User: How does this starting minibinder sit on its target, a putative transposase from Candidatus Accumulibacter?

Binder: MSEFTLQATLQALEIAIDLRLQVPPGASPALRRSIEAFREEAKRRAATIKTLEELEQLIEDINSFAQEQEAKTLEEAAQ

Target: MVLPALDAAADHVFPRLPVRQWVLSVPNRLRYTLQHDPAIETLALRIFVSVVEQALRRSCPAAGADSRIGAVAFIHRFGALLHPHVHFHGIVIEGVFEADASGAASFHESRAPEQTLLDEVQTRIRRRLLRALTRRGVLESEDTETMANWGGFSLDASVRVEGAGRAGLEGLRRTRHPPSRRPLRLGTAPRAHR

This is the structural model for those sequences.
């Protein structure tokens, strides 16, 4: 699991922000290695989060190059029939965070990813992962070229969770400051925040 | 890690708990109660997190529990 870090001012409390689930499926040829080699699992998870962060950062050009995402990521290893299924799940705040000149944190919300962005993200994850595995001797160069053009990888990011849909932990994340109008809220619960 | 970064990640954790700890369709009453009880406990623990280390420990506990429940689900399906 990979958690990005951001050195921002500690006093800011964000309103409930939009969250999107990113799910990457990988080819069956890779599942044994990903399930049985913790170093490769960690490497793959870091590549996944890094490419997603880069995509969100580019979707928010007003944010600086040092902006970061907030995310929780994990790997599912088994399906219901003992067949190994490897999916990477990223629960990603939909946007990027940065510190302003005073050190205070700010949030730049991203638009929902279009299919062209999803295709780019998937392609970059695939290329970086296959190259990294080839460099470590896990794959041969010929295998890497064959895998580059087939649909063993898929990326889904259609699931969005709005602030209103997270009632169970609302008190945990709510601000200790006066209520504010939430300009970044989407769906049924306006606010985003600030 | 700053408190700001921790707070942002805790919002994602709230959603991750709900998504990772879903009761599967057709779960036995005992399995359903076990998953629901752990999910509520995970949410309670999340509410008291003050450090990245506590966050990482909770995430590890969630993954361990989920792996155990996947094994129990498979055992029940084989009956």
């Amino acid at each position: 699991m990979v958690l990005p870090a951001l050195d921002a001012a500690a006093d800011h409390v964000f309103p409930r922000l939009p969250v999107r689930q990113w799910v990457l499926s990988v080819p069956n040829r890779l599942r044994y290695t990903l399930q049985h080699d913790p170093a490769i699992e960690t490497l793959a998870l870091r590549i996944f989060v890094s490419v997603v962060e880069q995509a969100l950062r580019r979707s928010c050009p007003a944010a600086g190059a040092d902006s970061r995402i907030g995310a929780v990521a994990f790997i599912h290893r088994f399906g219901a029939l003992l067949h190994p299924h490897v999916h990477f799940h990223g629960i990603v705040i939909e946007g990027v965070f940065e510190a302003d000149a005073s050190g205070a944190a700010s949030f730049h919300e991203s638009r929902a990813p279009e299919q062209t962005l999803l295709d780019e993200v998937q392609t970059r994850i695939r290329r970086r992962l296959l190259r990294a595995l080839t460099r470590r001797g896990v794959l041969e160069s010929e295998d890497t070229e064959t895998m580059a053009n087939w649909g063993g990888f898929s990326l889904d990011a259609s699931v969005r969770v709005e602030g209103a849909g997270r009632a169970g932990l609302e008190g945990l994340r709510r601000t200790r400051h006066p209520p504010s109008r939430r300009p970044l809220r989407l769906g049924t619960a306006p606010r985003a925040h600030r | 890690m700053s408190e700001f970064t921790l707070q942002a990640t805790l919002q994602a954790l709230e959603i991750a708990i709900d998504l990772r700890l879903q009761v599967p369709p057709g779960a036995s009453p005992a399995l359903r109660r076990s998953i629901e009880a752990f999910r509520e406990e995970a949410k309670r623990r999340a509410a008291t997190i003050k450090t990245l280390e506590e966050l990482e420990q909770l995430i590890e506990d969630i993954n361990s529990f989920a792996q155990e429940q996947e094994a129990k689900t498979l055992e029940e399906a084989a009956q």

Expert: Its first helix lies across the target's strands. Binder F4 and A8 rest on target F97, while binder A12, I15, A16 and L19 gather around target I91. Binder Q11 hydrogen-bonds to the loop backbone of target F14, P15 and L17, and binder R20 to target H76. From the third helix, binder I59 meets target V72 and binder L74 meets target L81. All structures and binding effects here are computed, not measured.

User: Suppose I introduce E to I at position 3 of the binder. What happens to binding?

Expert: Predicted binding stays put. Neither side chain holds a lasting contact with the target, which may explain why the lost charge matters little. The starting design remains the incumbent, the best so far.

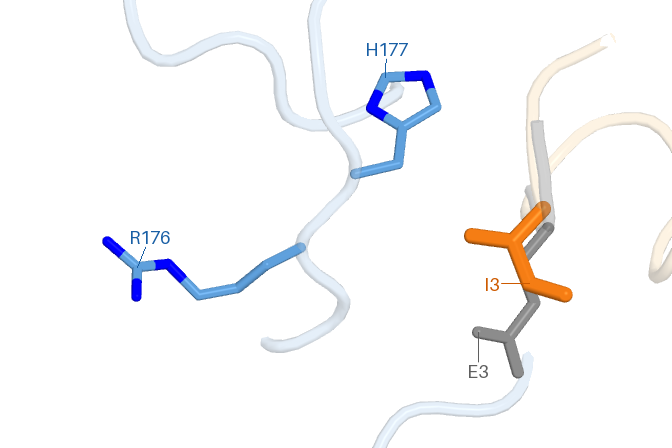
E to I at position 3 near target R176 and H177, with the old side chain gray, the new one orange and target residues blue. In every panel, a dashed line is a polar contact in that particular model; the text counts only contacts that most of the models share.

User: Pick the word for binding with L to M at position 74: stronger or weaker?

Expert: Neither; it is predicted to be about equal, so the incumbent stays. Leucine touches target L81, whereas methionine finds no regular partner, suggesting that this loop contact contributes little.

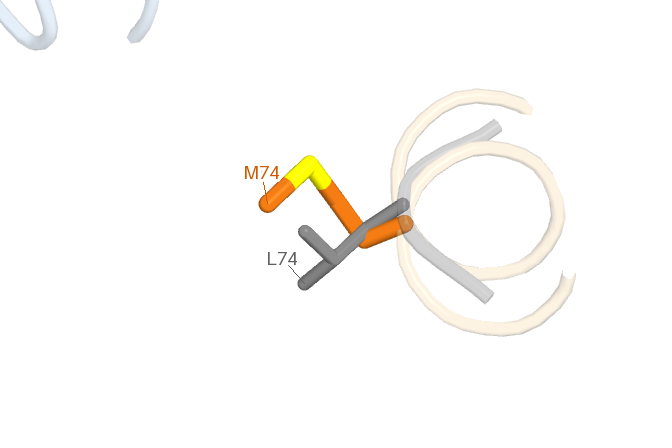
L to M at position 74, with no target residue near enough to draw.

User: If Q to D at position 67 were made, would you call the candidate a stronger or weaker binder?

Expert: Neither; it is modelled as comparable and is not kept. This third-helix glutamine only grazes target R77, and the shorter aspartate makes no stable contact despite its complementary charge.

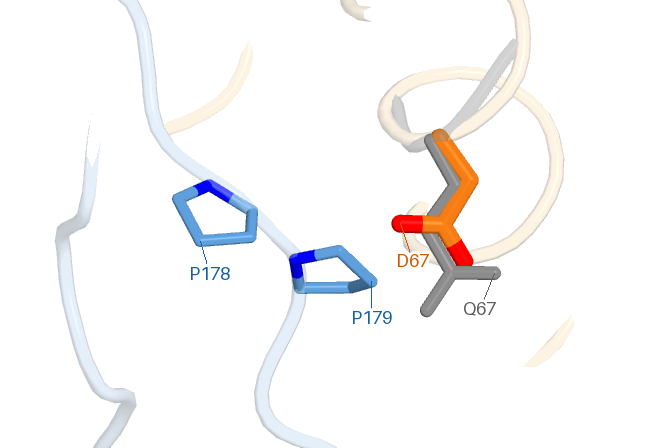
Q to D at position 67, with target P178 and P179.

User: What happens to binding if I introduce Q to F at position 11?

Expert: Predicted binding decreases, so glutamine stays. The ring lies against target F14, L17 and I93 but cannot form glutamine's hydrogen bonds to the loop backbone. Nonpolar contact alone apparently fails to repay that loss.

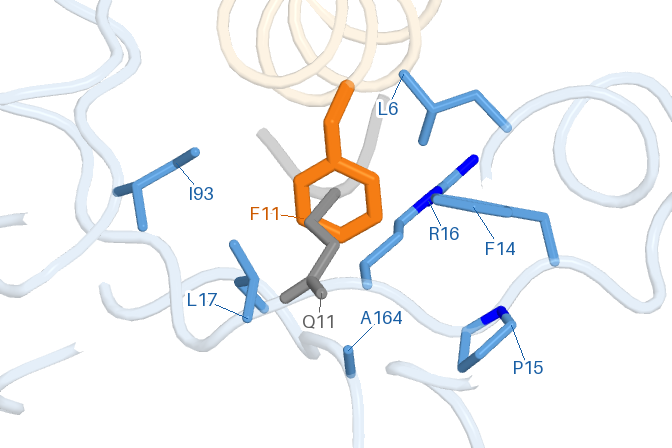
Q to F at position 11, with target F14, P15, R16, L17 and I93.

User: Stronger or weaker for Q to E at position 11?

Expert: Weaker, by prediction, and the incumbent stands. Glutamate has glutamine's shape but no hydrogen-bond donor, which probably explains the lost backbone bonds. It only brushes target R16, L17 and L169. In the shifted pose, binder A12 also leaves target A71, and binder R20 leaves target H76.

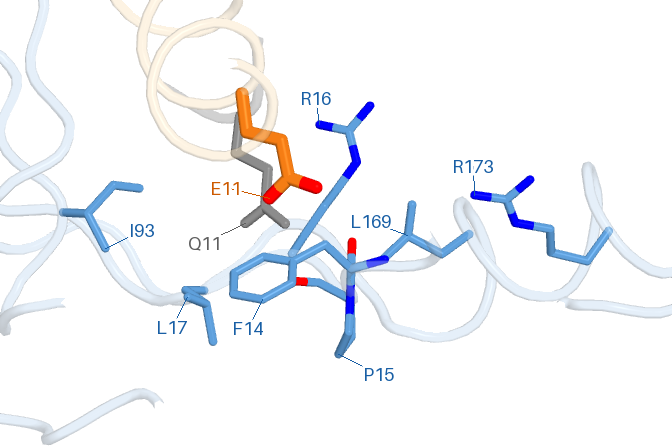
Q to E at position 11, with target F14, P15, R16, L17 and L169.

User: Would L to G at position 74 make a stronger or weaker binder?

Expert: Neither; expected binding is comparable, and leucine stays. Glycine gives up the contact with target L81, while binder T5 picks up target L184. As with methionine, the L81 contact looks dispensable.

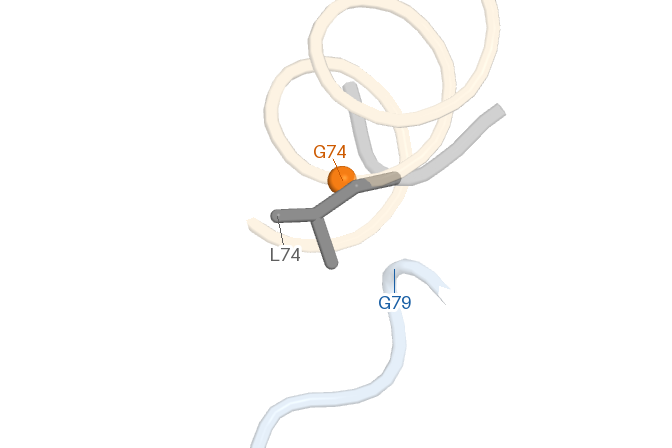
L to G at position 74, with target G79.

User: Say I introduce L to G at position 13. How does binding respond?

Expert: Predicted binding decreases sharply, and the candidate is dropped. Leucine only skims target V72, yet the glycine version has no reliable bound arrangement. So light a contact hardly explains this; glycine may instead loosen the first helix or the binder's core.

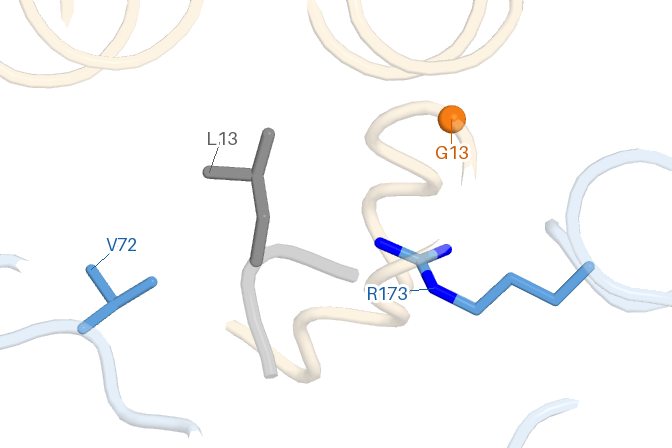
L to G at position 13, overlaid on the earlier pose with target V72 and R173.

User: Which word fits A to M at position 12, stronger or weaker?

Expert: Weaker in the predictions, so alanine stays. It nestles against target A71 and I91, whereas methionine meets target G70, A71 and I93. The binder shifts, bringing its E70 against target R77. The long side chain may be too much where the helix runs close to the strands.

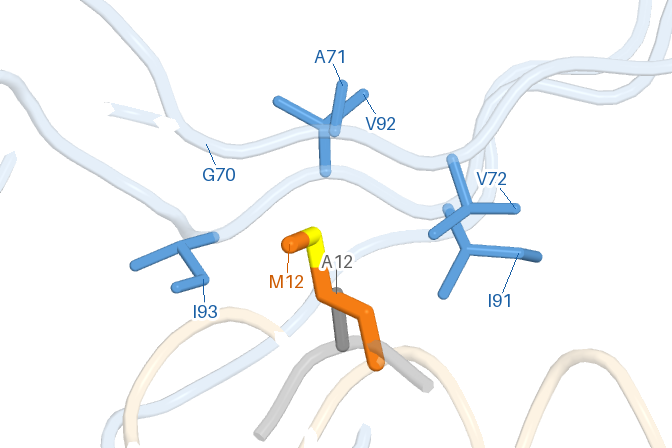
A to M at position 12, with target G70, A71, I91 and I93.

User: If F to M at position 4 were made, would the result bind more strongly or more weakly?

Expert: Neither; computed binding is comparable, and the incumbent holds. Although the binder takes a different pose, methionine still covers target F97 and A105 and adds target E98. An aromatic ring seems optional here.

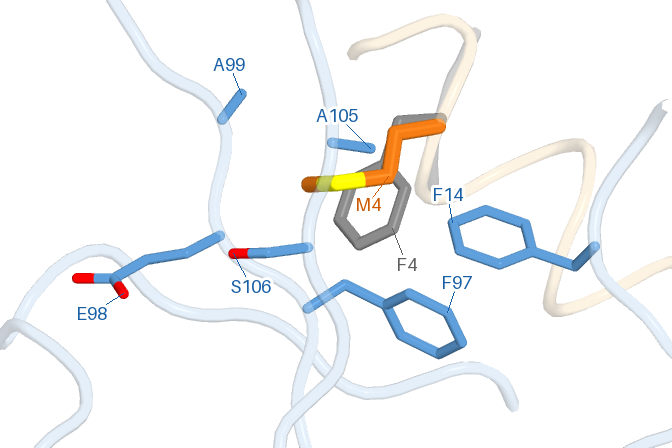
F to M at position 4, with target F97, E98, A99 and A105.

User: What does introducing L to D at position 10 do to binding?

Expert: Predicted binding falls steeply, so leucine stays. It has no persistent target contact, but with aspartate no trustworthy pose emerges. Interface contacts do not explain this. A charged residue with poor helix propensity may disturb the binder's own fold.

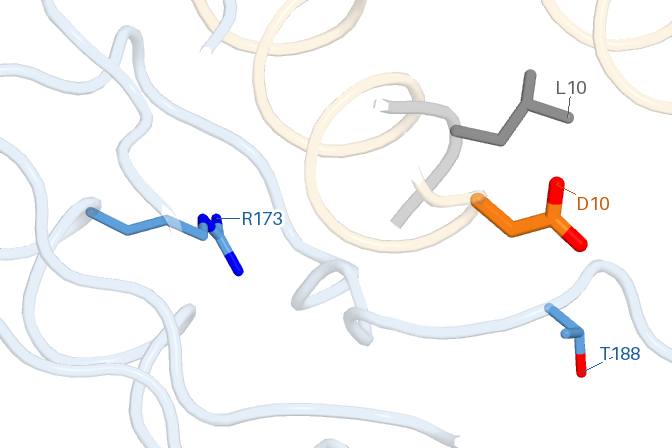
L to D at position 10, with target R173 and T188.

User: Pick the word for Q to Y at position 11: stronger or weaker?

Expert: Stronger, as predicted binding goes, and this candidate becomes the incumbent. Tyrosine keeps a backbone hydrogen bond to target L17 and trades those to F14 and P15 for one to G163. Its ring fits among target residues including R16, V19, I93 and L169. Given how phenylalanine and glutamate fare, the site seems to reward packing provided the side chain can also donate a hydrogen bond. Elsewhere, binder Q7 gains a hydrogen bond to target R166, binder F4 moves from target F97 to L172, and binder A16 leaves target V72.

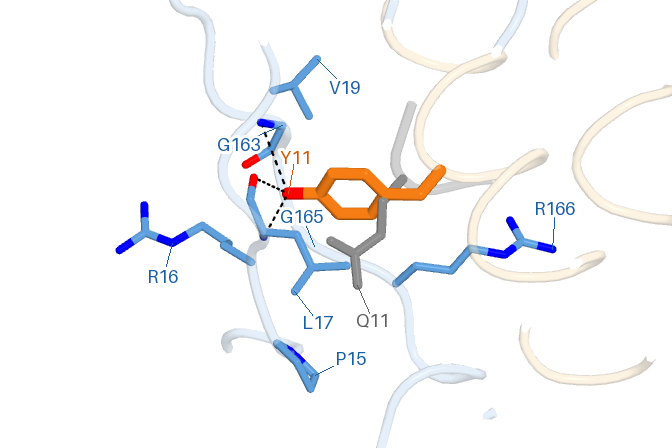
Q to Y at position 11, with target R16, L17, V19, G163 and R166.

User: Would you call the candidate with A to N at position 16 stronger or weaker?

Expert: Much weaker, by prediction, and it is set aside. Alanine sits against target F74 and I91, while asparagine yields no dependable pose. A larger, polar group probably suits this close, water-repelling patch poorly.

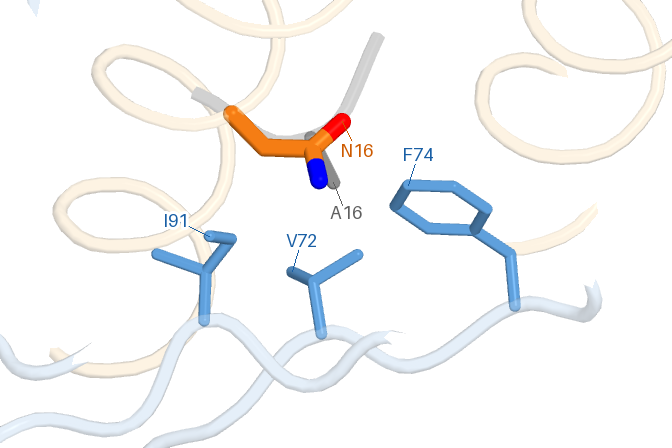
A to N at position 16, with target V72, F74 and I91.

User: Suppose I introduce A to H at position 46. What happens?

Expert: Predicted binding increases, and H46 joins Y11 in the incumbent. This second-helix alanine scarcely reaches target R166, and histidine has no consistent target partner, so direct contacts do not explain the gain. It may come from the shifted pose: binder F4 returns to target F97, and binder Q7 and A8 meet target F14, while F4 and Q7 release target L172, R166 and G168.

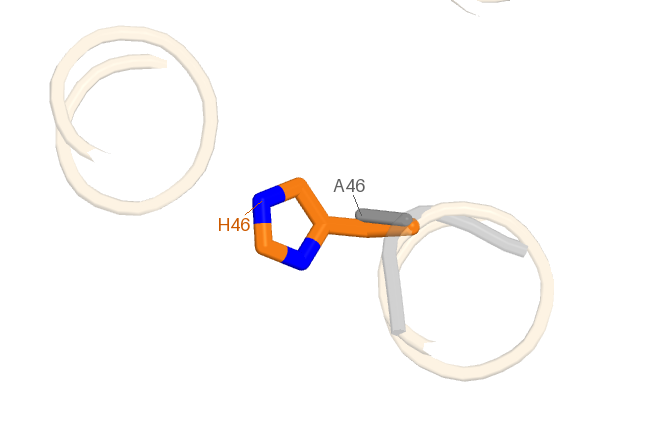
A to H at position 46, with no target residue within drawing range.

User: Stronger or weaker with E to Q at position 70?

Expert: Neither; it is modelled as about equal, so glutamate stays. From the third helix, it hydrogen-bonds to target H76 and leans on H76 and F78. Glutamine retains only the F78 contact, suggesting that the bond adds little.

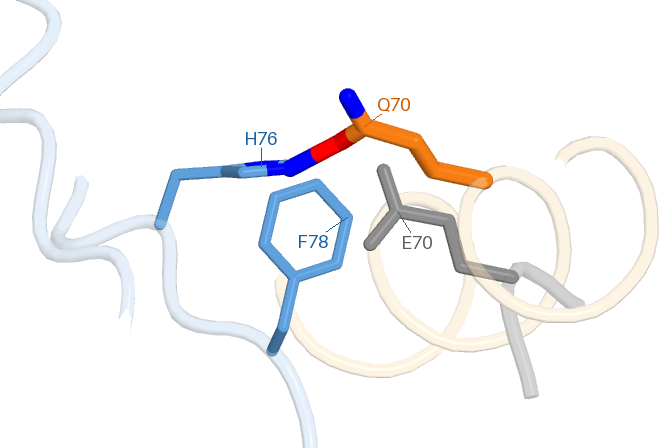
E to Q at position 70, with target H76 and F78.

User: If R to M at position 20 were made, would the binder be stronger or weaker?

Expert: Stronger in the predictions, and the mutation is carried forward. Arginine hydrogen-bonds to target H76 and H89, whereas methionine settles against the rings of target F74, H76 and H89. A flexible, nonpolar side chain plausibly fits this aromatic cluster without the cost of partly burying a charge.

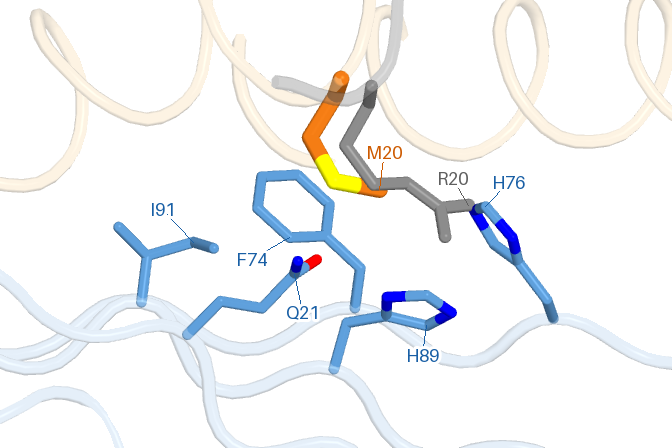
R to M at position 20, with target F74, H76 and H89.

User: What happens to binding if I introduce D to E at position 18?

Expert: Expected binding stays put, as does the incumbent. Neither residue engages the target steadily, and the charge is preserved, so the extra length seems to offer nothing.

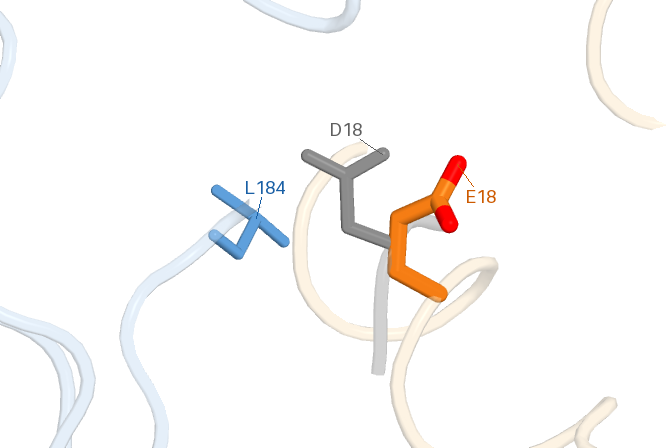
D to E at position 18, with target L184.

User: Which word suits A to V at position 12, stronger or weaker?

Expert: Neither; computed binding is about equal, and alanine stays. Valine keeps alanine's contacts with target A71 and V72 and adds target I91 and I93. However, binder A8 loses target F97 and binder I15 loses target I91, so gains and losses may cancel.

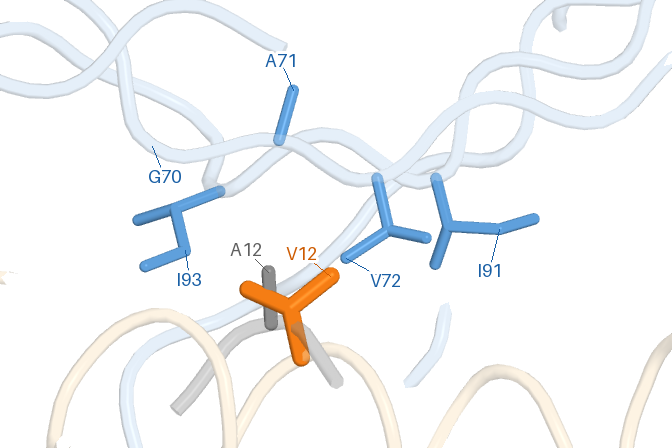
A to V at position 12, with target A71, V72, I91 and I93.

User: Which design comes out best overall?

Expert: The one combining Q to Y at position 11, A to H at position 46 and R to M at position 20. It is predicted to bind far better than the start, with a confidently modelled interface.

Its sequence: MSEFTLQATLYALEIAIDLMLQVPPGASPALRRSIEAFREEAKRRHATIKTLEELEQLIEDINSFAQEQEAKTLEEAAQ

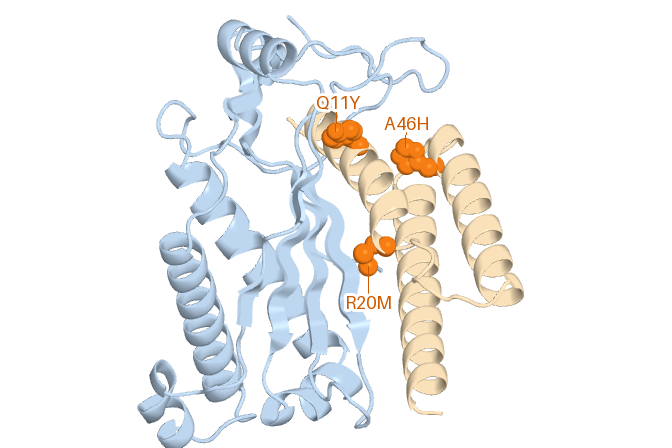
The whole final complex, with the target pale blue, the binder pale orange and the side chains that differ from the start as orange spheres.

User: What does this target want from a binder?

Expert: The predictions favor a helix that presents a mostly nonpolar face to the target's strands. Binder position 11 does best with tyrosine, which both packs and hydrogen-bonds to the backbone of target L17; phenylalanine and glutamate are disfavored. Position 20 prefers methionine to arginine against target F74, H76 and H89. Between them, binder I15 and L19 cover target I91 and V161, and small nonpolar side chains suit positions 12 and 16: alanine or valine rather than methionine at 12, and alanine rather than asparagine at 16. Position 4 accepts phenylalanine or methionine against target F97.

The binder's third helix adds I59, I62 and N63 around target F74, though these are untested, while its positions 67, 70 and 74 tolerate the mutations tried. Residues with little target contact matter too. The predictions favor histidine at binder position 46 and keeping the leucines at 10 and 13, where aspartate and glycine, respectively, may undermine the helix that carries most of the interface.